Side-chain preferences of a minibinder against an Actinomyces SMI1/KNR4 family protein

A histidine on a strand of the target, an SMI1/KNR4 family protein from Actinomyces, lay where the second helix and the single strand of a 73-residue minibinder converged, and it formed hydrogen bonds with both. All structures and binding effects described here were computed, and none was measured.

The target sequence was: MDQDMDESIVKAWEFMQAIKPYDPTFHRWRETARTKAQAEANPNIETLDQLRQSVYASADPELPGAIRSFFSGDIDTDGSSLSIQLGMPSPDTHFISLHTGHALGARIDADEDFADWLIYTGARIINPTIGALRRDGEPLNPDPEPYDFGPGWKMFFHQDSPHWPQACALANKTMPVAEGAILTYGTPDTYTQTLNQWPRDNA

The starting binder sequence was: GKVDFDEIERKIRERKRLLENKEVKSEEDEKRIFNELKKLIDELQRGYMKAYFSGLPEEEIDGGYQILFLIIK

This is the structural model for those sequences.
């Protein structure tokens, strides 16, 4: 087992435990499957070792890394998904990504303290290079953004980021955490416009 | 529509192979392919959400948030 991959699985596990008390759609995670019937039949992931086994079972013997997704919630009403992607090549990158359902999304829109807590909890546990909290379903620019992926209402930047001066200049709120900070850009309705002011390379 | 998981996963494996093979001729091309890979992984995750919660109105399926953390080694 690759040590860096195992560290990222442990971080994902700790994040999953830390968020569990705050919404029913974070309580009981099961592996995704290509069909709804199979996904409903999959057992709950209840231990770190079960999470490890699930993620490493997704590894391709000929390609680096592993990708496994999980879901939680009532399939007929609302739920959340979490994806763990390890060892993506060039550069060697790990992703931990949570997607919420519509009801939790409405809570995030309406309760900035909860939104702050959610990304803060992830940033503290994971200590990432970069993070984002953003609405789903918005069209993304096909070219990369200057901050390496799409805009977020709240973004984490590591203190060593080359983007730090520009990221801080546009933010209206700063929350230090881990080896960086969470920077807030306006509101759920305006952050895309705020971040469109970010200078592009061809300025 | 129905999510084509096989096609999304095929595209993911293709991008991983291109990046691993190091036959990409420029840093700009490597960055572009990596960003395509990131978008495909996001598409896969959203595909699972749509497939499982399809009994809801589509606007309720798409009304959530993404919280993403990236660790670059």
């Amino acid at each position: 087992m690759d040590q860096d991959m195992d560290e990222s699985i442990v971080k994902a596990w700790e994040f999953m435990q830390a968020i569990k008390p705050y919404d029913p759609t974070f309580h009981r995670w099961r592996e995704t499957a290509r069909t709804k019937a199979q996904a409903e039949a999959n057992p709950n992931i209840e231990t770190l070792d079960q999470l490890r086994q699930s993620v490493y079972a997704s590894a391709d013997p000929e390609l680096p890394g592993a990708i496994r997704s999980f879901f939680s919630g009532d399939i007929d009403t609302d739920g959340s998904s979490l994806s763990i992607q390890l060892g993506m090549p060039s550069p060697d990158t790990h992703f931990i990504s949570l997607h919420t359902g519509h009801a939790l999304g409405a809570r995030i829109d309406a309760d900035e303290d909860f939104a702050d807590w959610l990304i803060y909890t992830g940033a503290r546990i994971i200590n990432p290079t970069i993070g984002a909290l953003r609405r789903d379903g918005e069209p993304l620019n096909p070219d990369p953004e200057p901050y390496d992926f799409g805009p977020g209402w709240k973004m984490f930047f590591h203190q060593d980021s080359p983007h730090w001066p520009q990221a801080c200049a546009l933010a209206n709120k700063t929350m230090p955490v881990a080896e960086g900070a969470i920077l807030t850009y306006g509101t759920p309705d305006t952050y895309t416009q705020t971040l469109n002011q970010w200078p592009r390379d061809n300025a | 529509g129905k999510v084509d998981f096989d096609e999304i996963e095929r595209k993911i494996r293709e991008r991983k192979r291109l990046l691993e093979n190091k036959e990409v001729k420029s840093e700009e091309d490597e960055k572009r392919i990596f960003n395509e890979l990131k978008k495909l992984i996001d598409e896969l995750q959203r595909g699972y959400m749509k497939a499982y919660f399809s009994g809801l109105p589509e606007e309720e399926i798409d009304g959530g948030y993404q919280i993403l953390f990236l660790i670059i080694k």

That histidine, target H99, met binder D42, Q45 and Q66. The binder's strand paired with target strands on either side, while its first helix reached target R34, L63 and P64. Each variant was made from, and compared with, the best design so far, termed the incumbent.

The Q45D variant was predicted to bind about as tightly as the incumbent. On the second helix, glutamine had hydrogen-bonded to target S81, S97 and H99, whereas the shorter aspartate bonded to target S69. The original network therefore appeared dispensable.

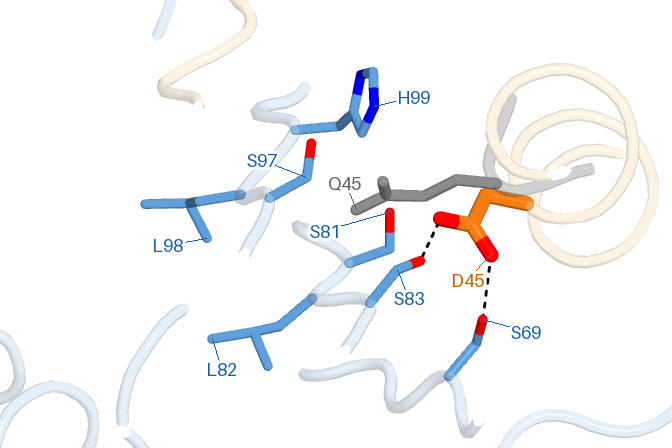
Q45D near target S69, S81, S97 and H99, with the old side chain gray, the new one orange and target residues blue. These views use one predicted model apiece and draw its polar contacts as dashes; the discussion ignores those that don't recur across predictions.

With R13V/Q45L, modelled binding held. Valine on the first helix still touched target L63. Leucine, unable to form the glutamine's hydrogen bonds, rested against target S83 and H99, suggesting that nonpolar contact could serve there too.

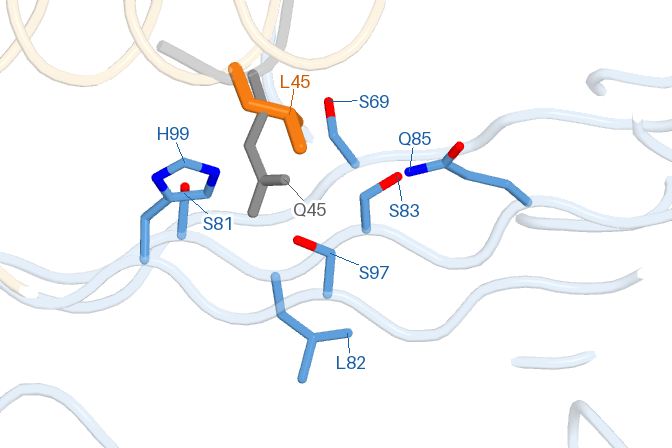
Q45L beside target S81, S83, S97 and H99.

For the binder carrying Q66S, computed association was on par with the incumbent. This strand residue lost its side-chain hydrogen bonds to target S97 and R134, but kept the bond to H99 and the backbone pairing with R134. New bonds to target D136 may have compensated.

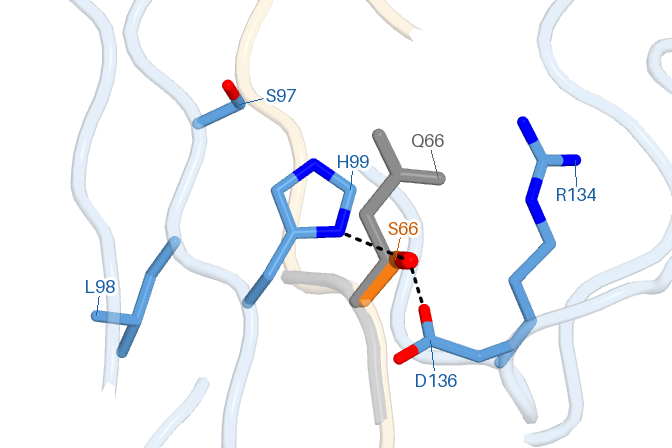
Q66S among target S97, H99, R134 and D136.

K16V/K73N made no appreciable difference to predicted complex formation. Position 16, on the first helix, exchanged a hydrogen bond to the backbone of target P64 for nonpolar contact with L63, P64 and P89. The terminal asparagine stayed against target D4 and added hydrogen bonds to D92 and H94.

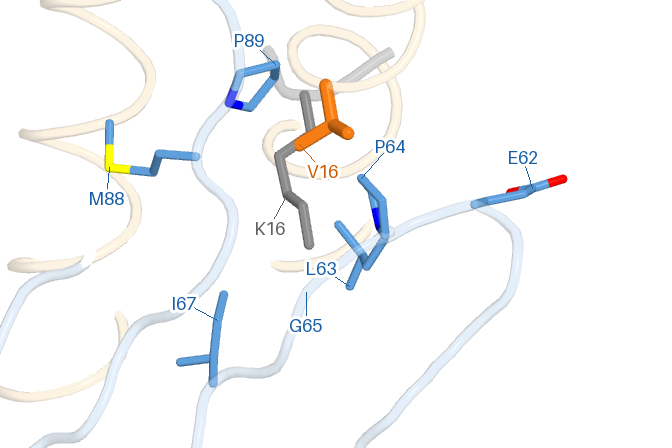
K16V near target L63, P64 and P89.

The L56A/E60D variant was expected to match the incumbent in affinity. Alanine gave up the binder loop's contact with target T77, while position 60, on the third helix, went from leaning on target H102 to a backbone hydrogen bond with it.

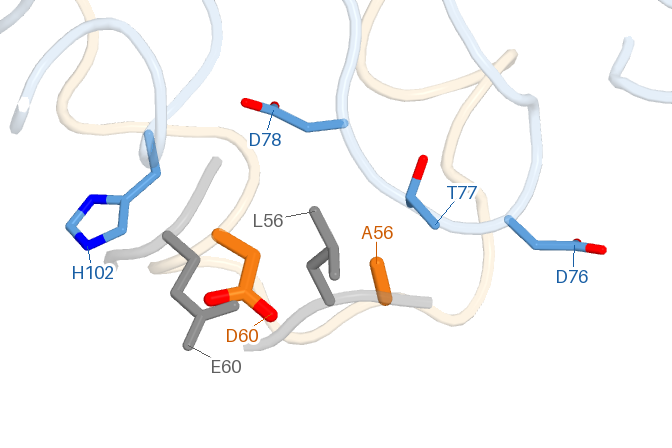
L56A/E60D with target T77 and H102.

Predicted binding held with Y52L. On the second helix, leucine retained contact with target T32, A39 and F71 but lost K36 and the hydrogen bond to the A33 backbone. A smaller hydrophobic group apparently sufficed.

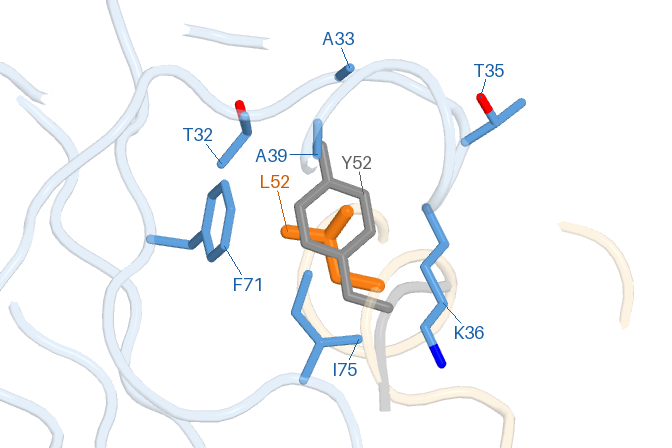
Y52L near target T32, A33, K36, A39 and F71.

For I67V/F69I, modelled association was level with the incumbent. Both strand residues kept their backbone pairing, which may explain the tolerance. Valine still touched target L118 and L133 but no longer leaned on L98; isoleucine kept target G122, I126 and P128 but lost F15, I119, A123 and G131.

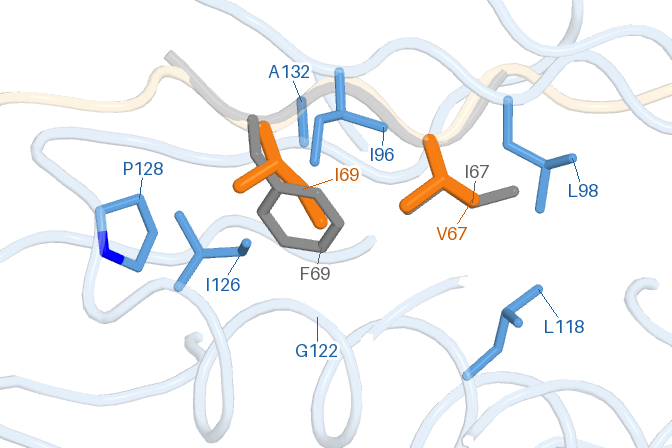
Binder I67V/F69I facing target L98, L118, G122, I126 and P128.

L19M/I72V left computed complex formation essentially unchanged. Methionine on the first helix reached target M88 and P89, where leucine had lacked a steady partner, and valine on the strand preserved contact with target T129. The added contact brought no evident benefit.

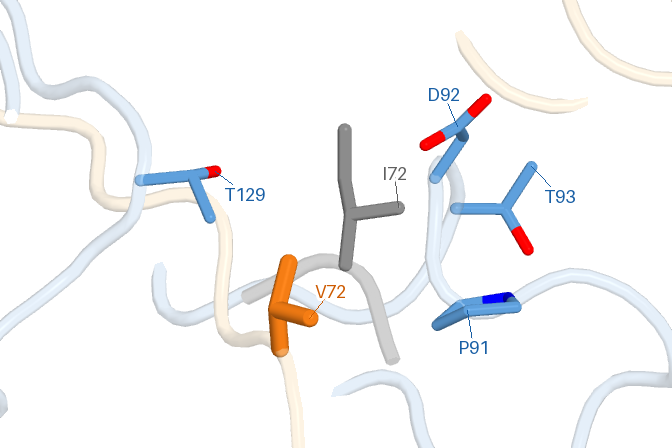
I72V beside target P91 and T129.

The Q45D/I71V variant had about the same predicted affinity as the incumbent. Aspartate replaced the glutamine's network with hydrogen bonds to target S69 and S83. On the strand, valine kept its pairing with target H94 and its contact with I126, and also met F95 and I96.

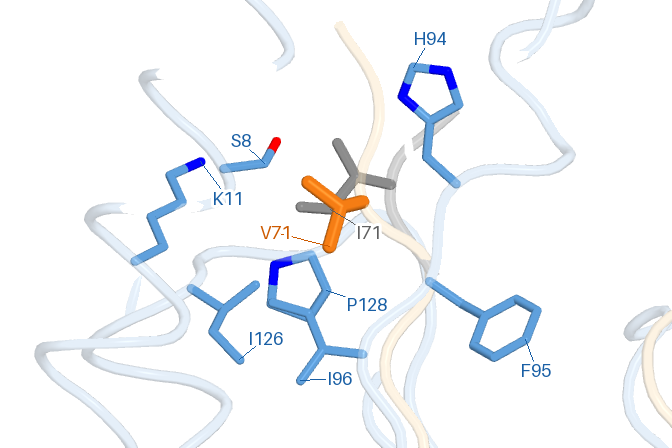
I71V among target H94, F95, I96 and I126.

Under L70Y, modelled binding was maintained. The side chain of this strand residue shifted from target I130 and F149 to F95 and F149, while backbone pairing with T129 and I130 persisted. An aromatic ring beside these phenylalanines offered no apparent advantage.

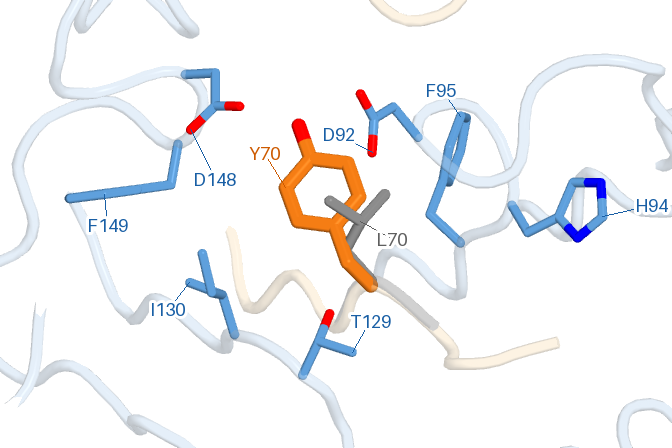
L70Y near target F95, I130 and F149.

For the binder carrying I12M/G64T, expected association was comparable to the incumbent's. Methionine firmed up a glancing contact between the first helix and target I67. Threonine, just before the strand, touched target T100 and kept the backbone bond to D136, so glycine seemed unnecessary there.

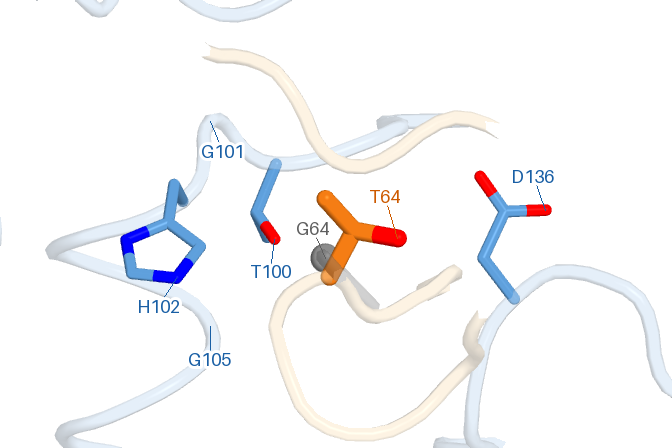
G64T beside target T100 and D136.

L70E produced a predicted gain in complex formation, and this variant replaced the starting design as incumbent. Glutamate kept the backbone pairing with target T129 and I130, but its side chain lay against F95 instead of I130 and F149. Elsewhere, binder E30 gained a hydrogen bond to target S90. That bond had also appeared in neutral variants, and the new carboxylate formed no salt bridge, so the contacts did not explain the gain.

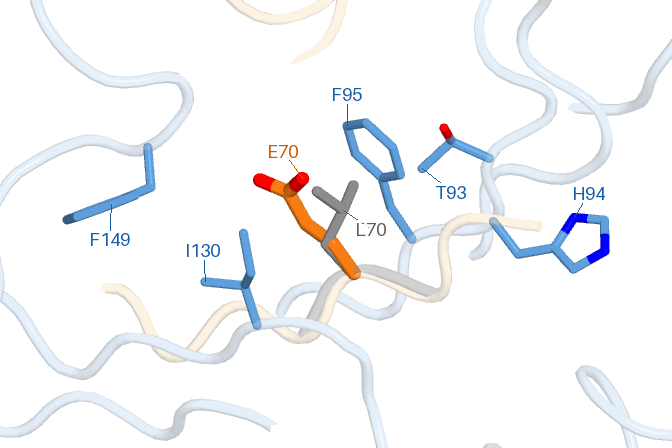
L70E near target F95, I130 and F149.

The Y48D/M49Y variant was predicted to bind less tightly than the incumbent and was dropped. On the second helix, Y48 had covered target T32, A33, R34 and S69, whereas aspartate reached only T32. M49 had fitted against target G79, S80 and S81, but tyrosine merely grazed that region. Poorer packing probably accounted for the decline, although neither mutation was tested alone.

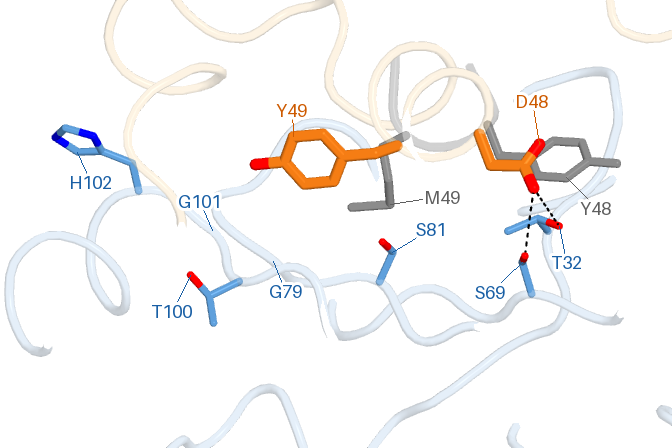
Y48D/M49Y with target T32, S69, G79 and S81.

With D62Y, computed binding held steady. Aspartate and tyrosine alike only brushed target D136 from the third helix, suggesting that charge and size mattered little at this peripheral position.

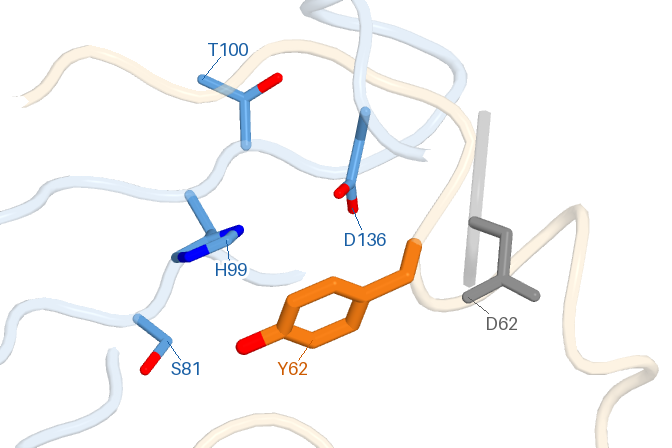
D62Y near target H99 and D136.

For V24Y/I41L, modelled association was favored over the incumbent, and both mutations were carried forward. Leucine on the second helix kept target I67 and Q85 and added M88 and F95, while the loop tyrosine skimmed target S90, where valine had made no steady contact. A better hydrophobic fit at position 41 was plausible but not isolated, and binder K31 also gained a salt bridge to target D148.

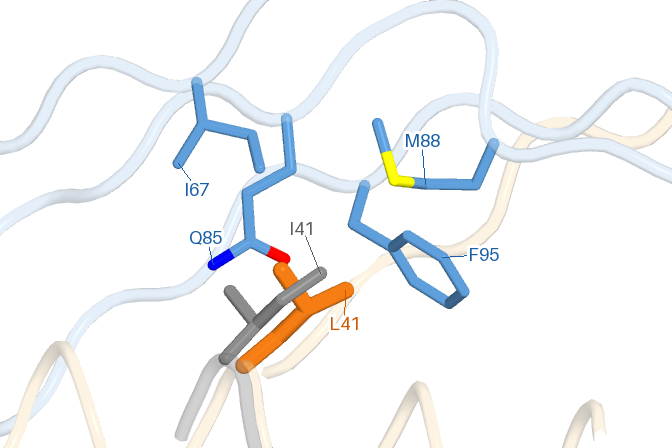
I41L among target I67, Q85, M88 and F95.

K39Q had no clear effect on predicted complex formation. Glutamine on the second helix reached target L140, whereas lysine had lacked a steady partner. Salt bridges from binder K31 and R46 to target D148 and D136, respectively, were lost, perhaps offsetting the new contact.

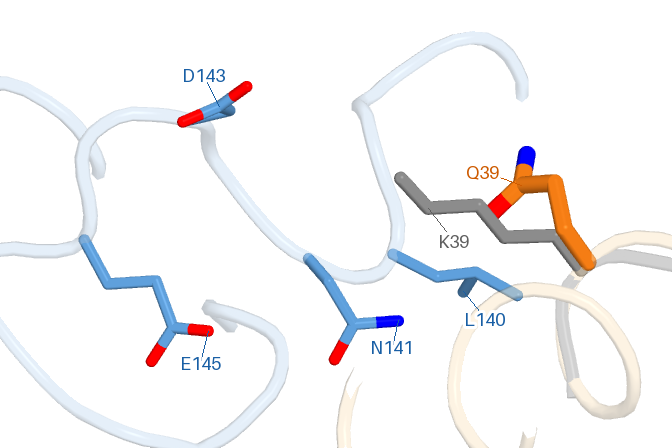
K39Q near target L140 and E145.

The A51V/D62F variant was expected to bind more tightly than the incumbent and succeeded it. Alanine on the second helix had scarcely reached target K36, whereas valine settled against R34, T35 and K36, and nearby binder S54 gained a hydrogen bond to target K36. F62 remained at the fringe of target D136. Since D62Y had been neutral, the valine's added bulk was the likelier cause, though it was never tested separately.

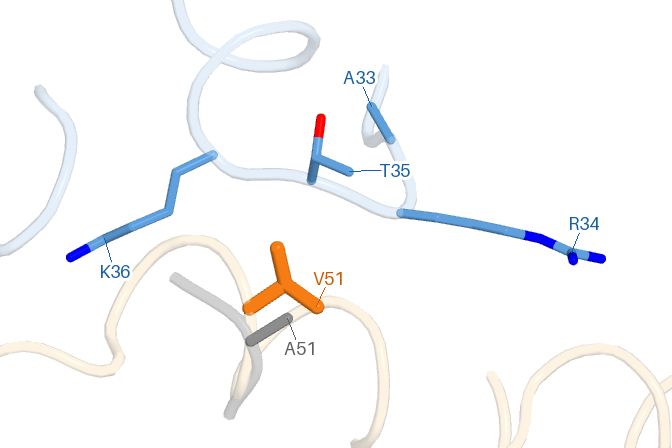
A51V beside target R34, T35 and K36.

With F34I/Q66W, predicted binding worsened greatly. F34, on the second helix, had spanned target M88, P89, S90, P91, T93 and F95, of which isoleucine retained only S90. Tryptophan kept the strand pairing and bonded to target D136, but lost the side-chain hydrogen bonds to S97 and R134. Q66S had shed those bonds without penalty, so the missing phenyl ring, the tryptophan's bulk, or both were more probable causes.

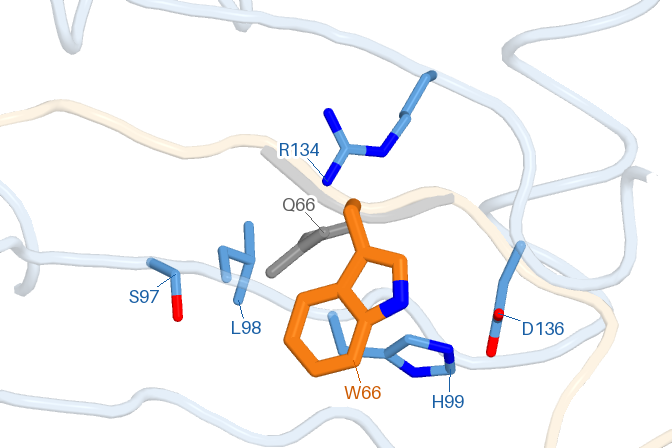
Q66W among target S97, H99, R134 and D136.

The best design overall carried V24Y/I41L/A51V/D62F/L70E and was predicted to bind far better than the start. Its sequence was: GKVDFDEIERKIRERKRLLENKEYKSEEDEKRIFNELKKLLDELQRGYMKVYFSGLPEEEIFGGYQILFEIIK

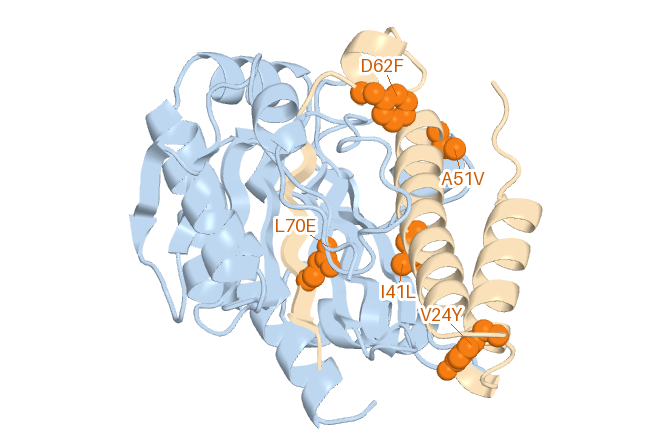
The final complex, with the target pale blue, the binder pale orange and side chains differing from the start as orange spheres.

Taken together, the predictions favored a binder whose strand, from Y65 to I72, paired with the target backbone on both sides. Binder Y65 hydrogen-bonded to target D109, although it was never varied. Hydrophobic residues at binder positions 67, 69 and 71 faced target L118, I126 and their neighbors, and somewhat smaller ones were tolerated. Glutamate was preferred to leucine or tyrosine at position 70, for reasons that remained unclear.

On the binder's second helix, the predictions favored close-fitting, largely nonpolar side chains: phenylalanine at 34 and leucine at 41 against target M88 and F95, tyrosine at 48 and valine at 51 along the target loop from T32 to K36, and methionine at 49 beside target S81. These preferences all rested on paired mutations. The original side-chain hydrogen bonds at binder positions 45 and 66 were replaceable. The combinations to avoid were aspartate at 48 with tyrosine at 49 and, above all, isoleucine at 34 with tryptophan at 66.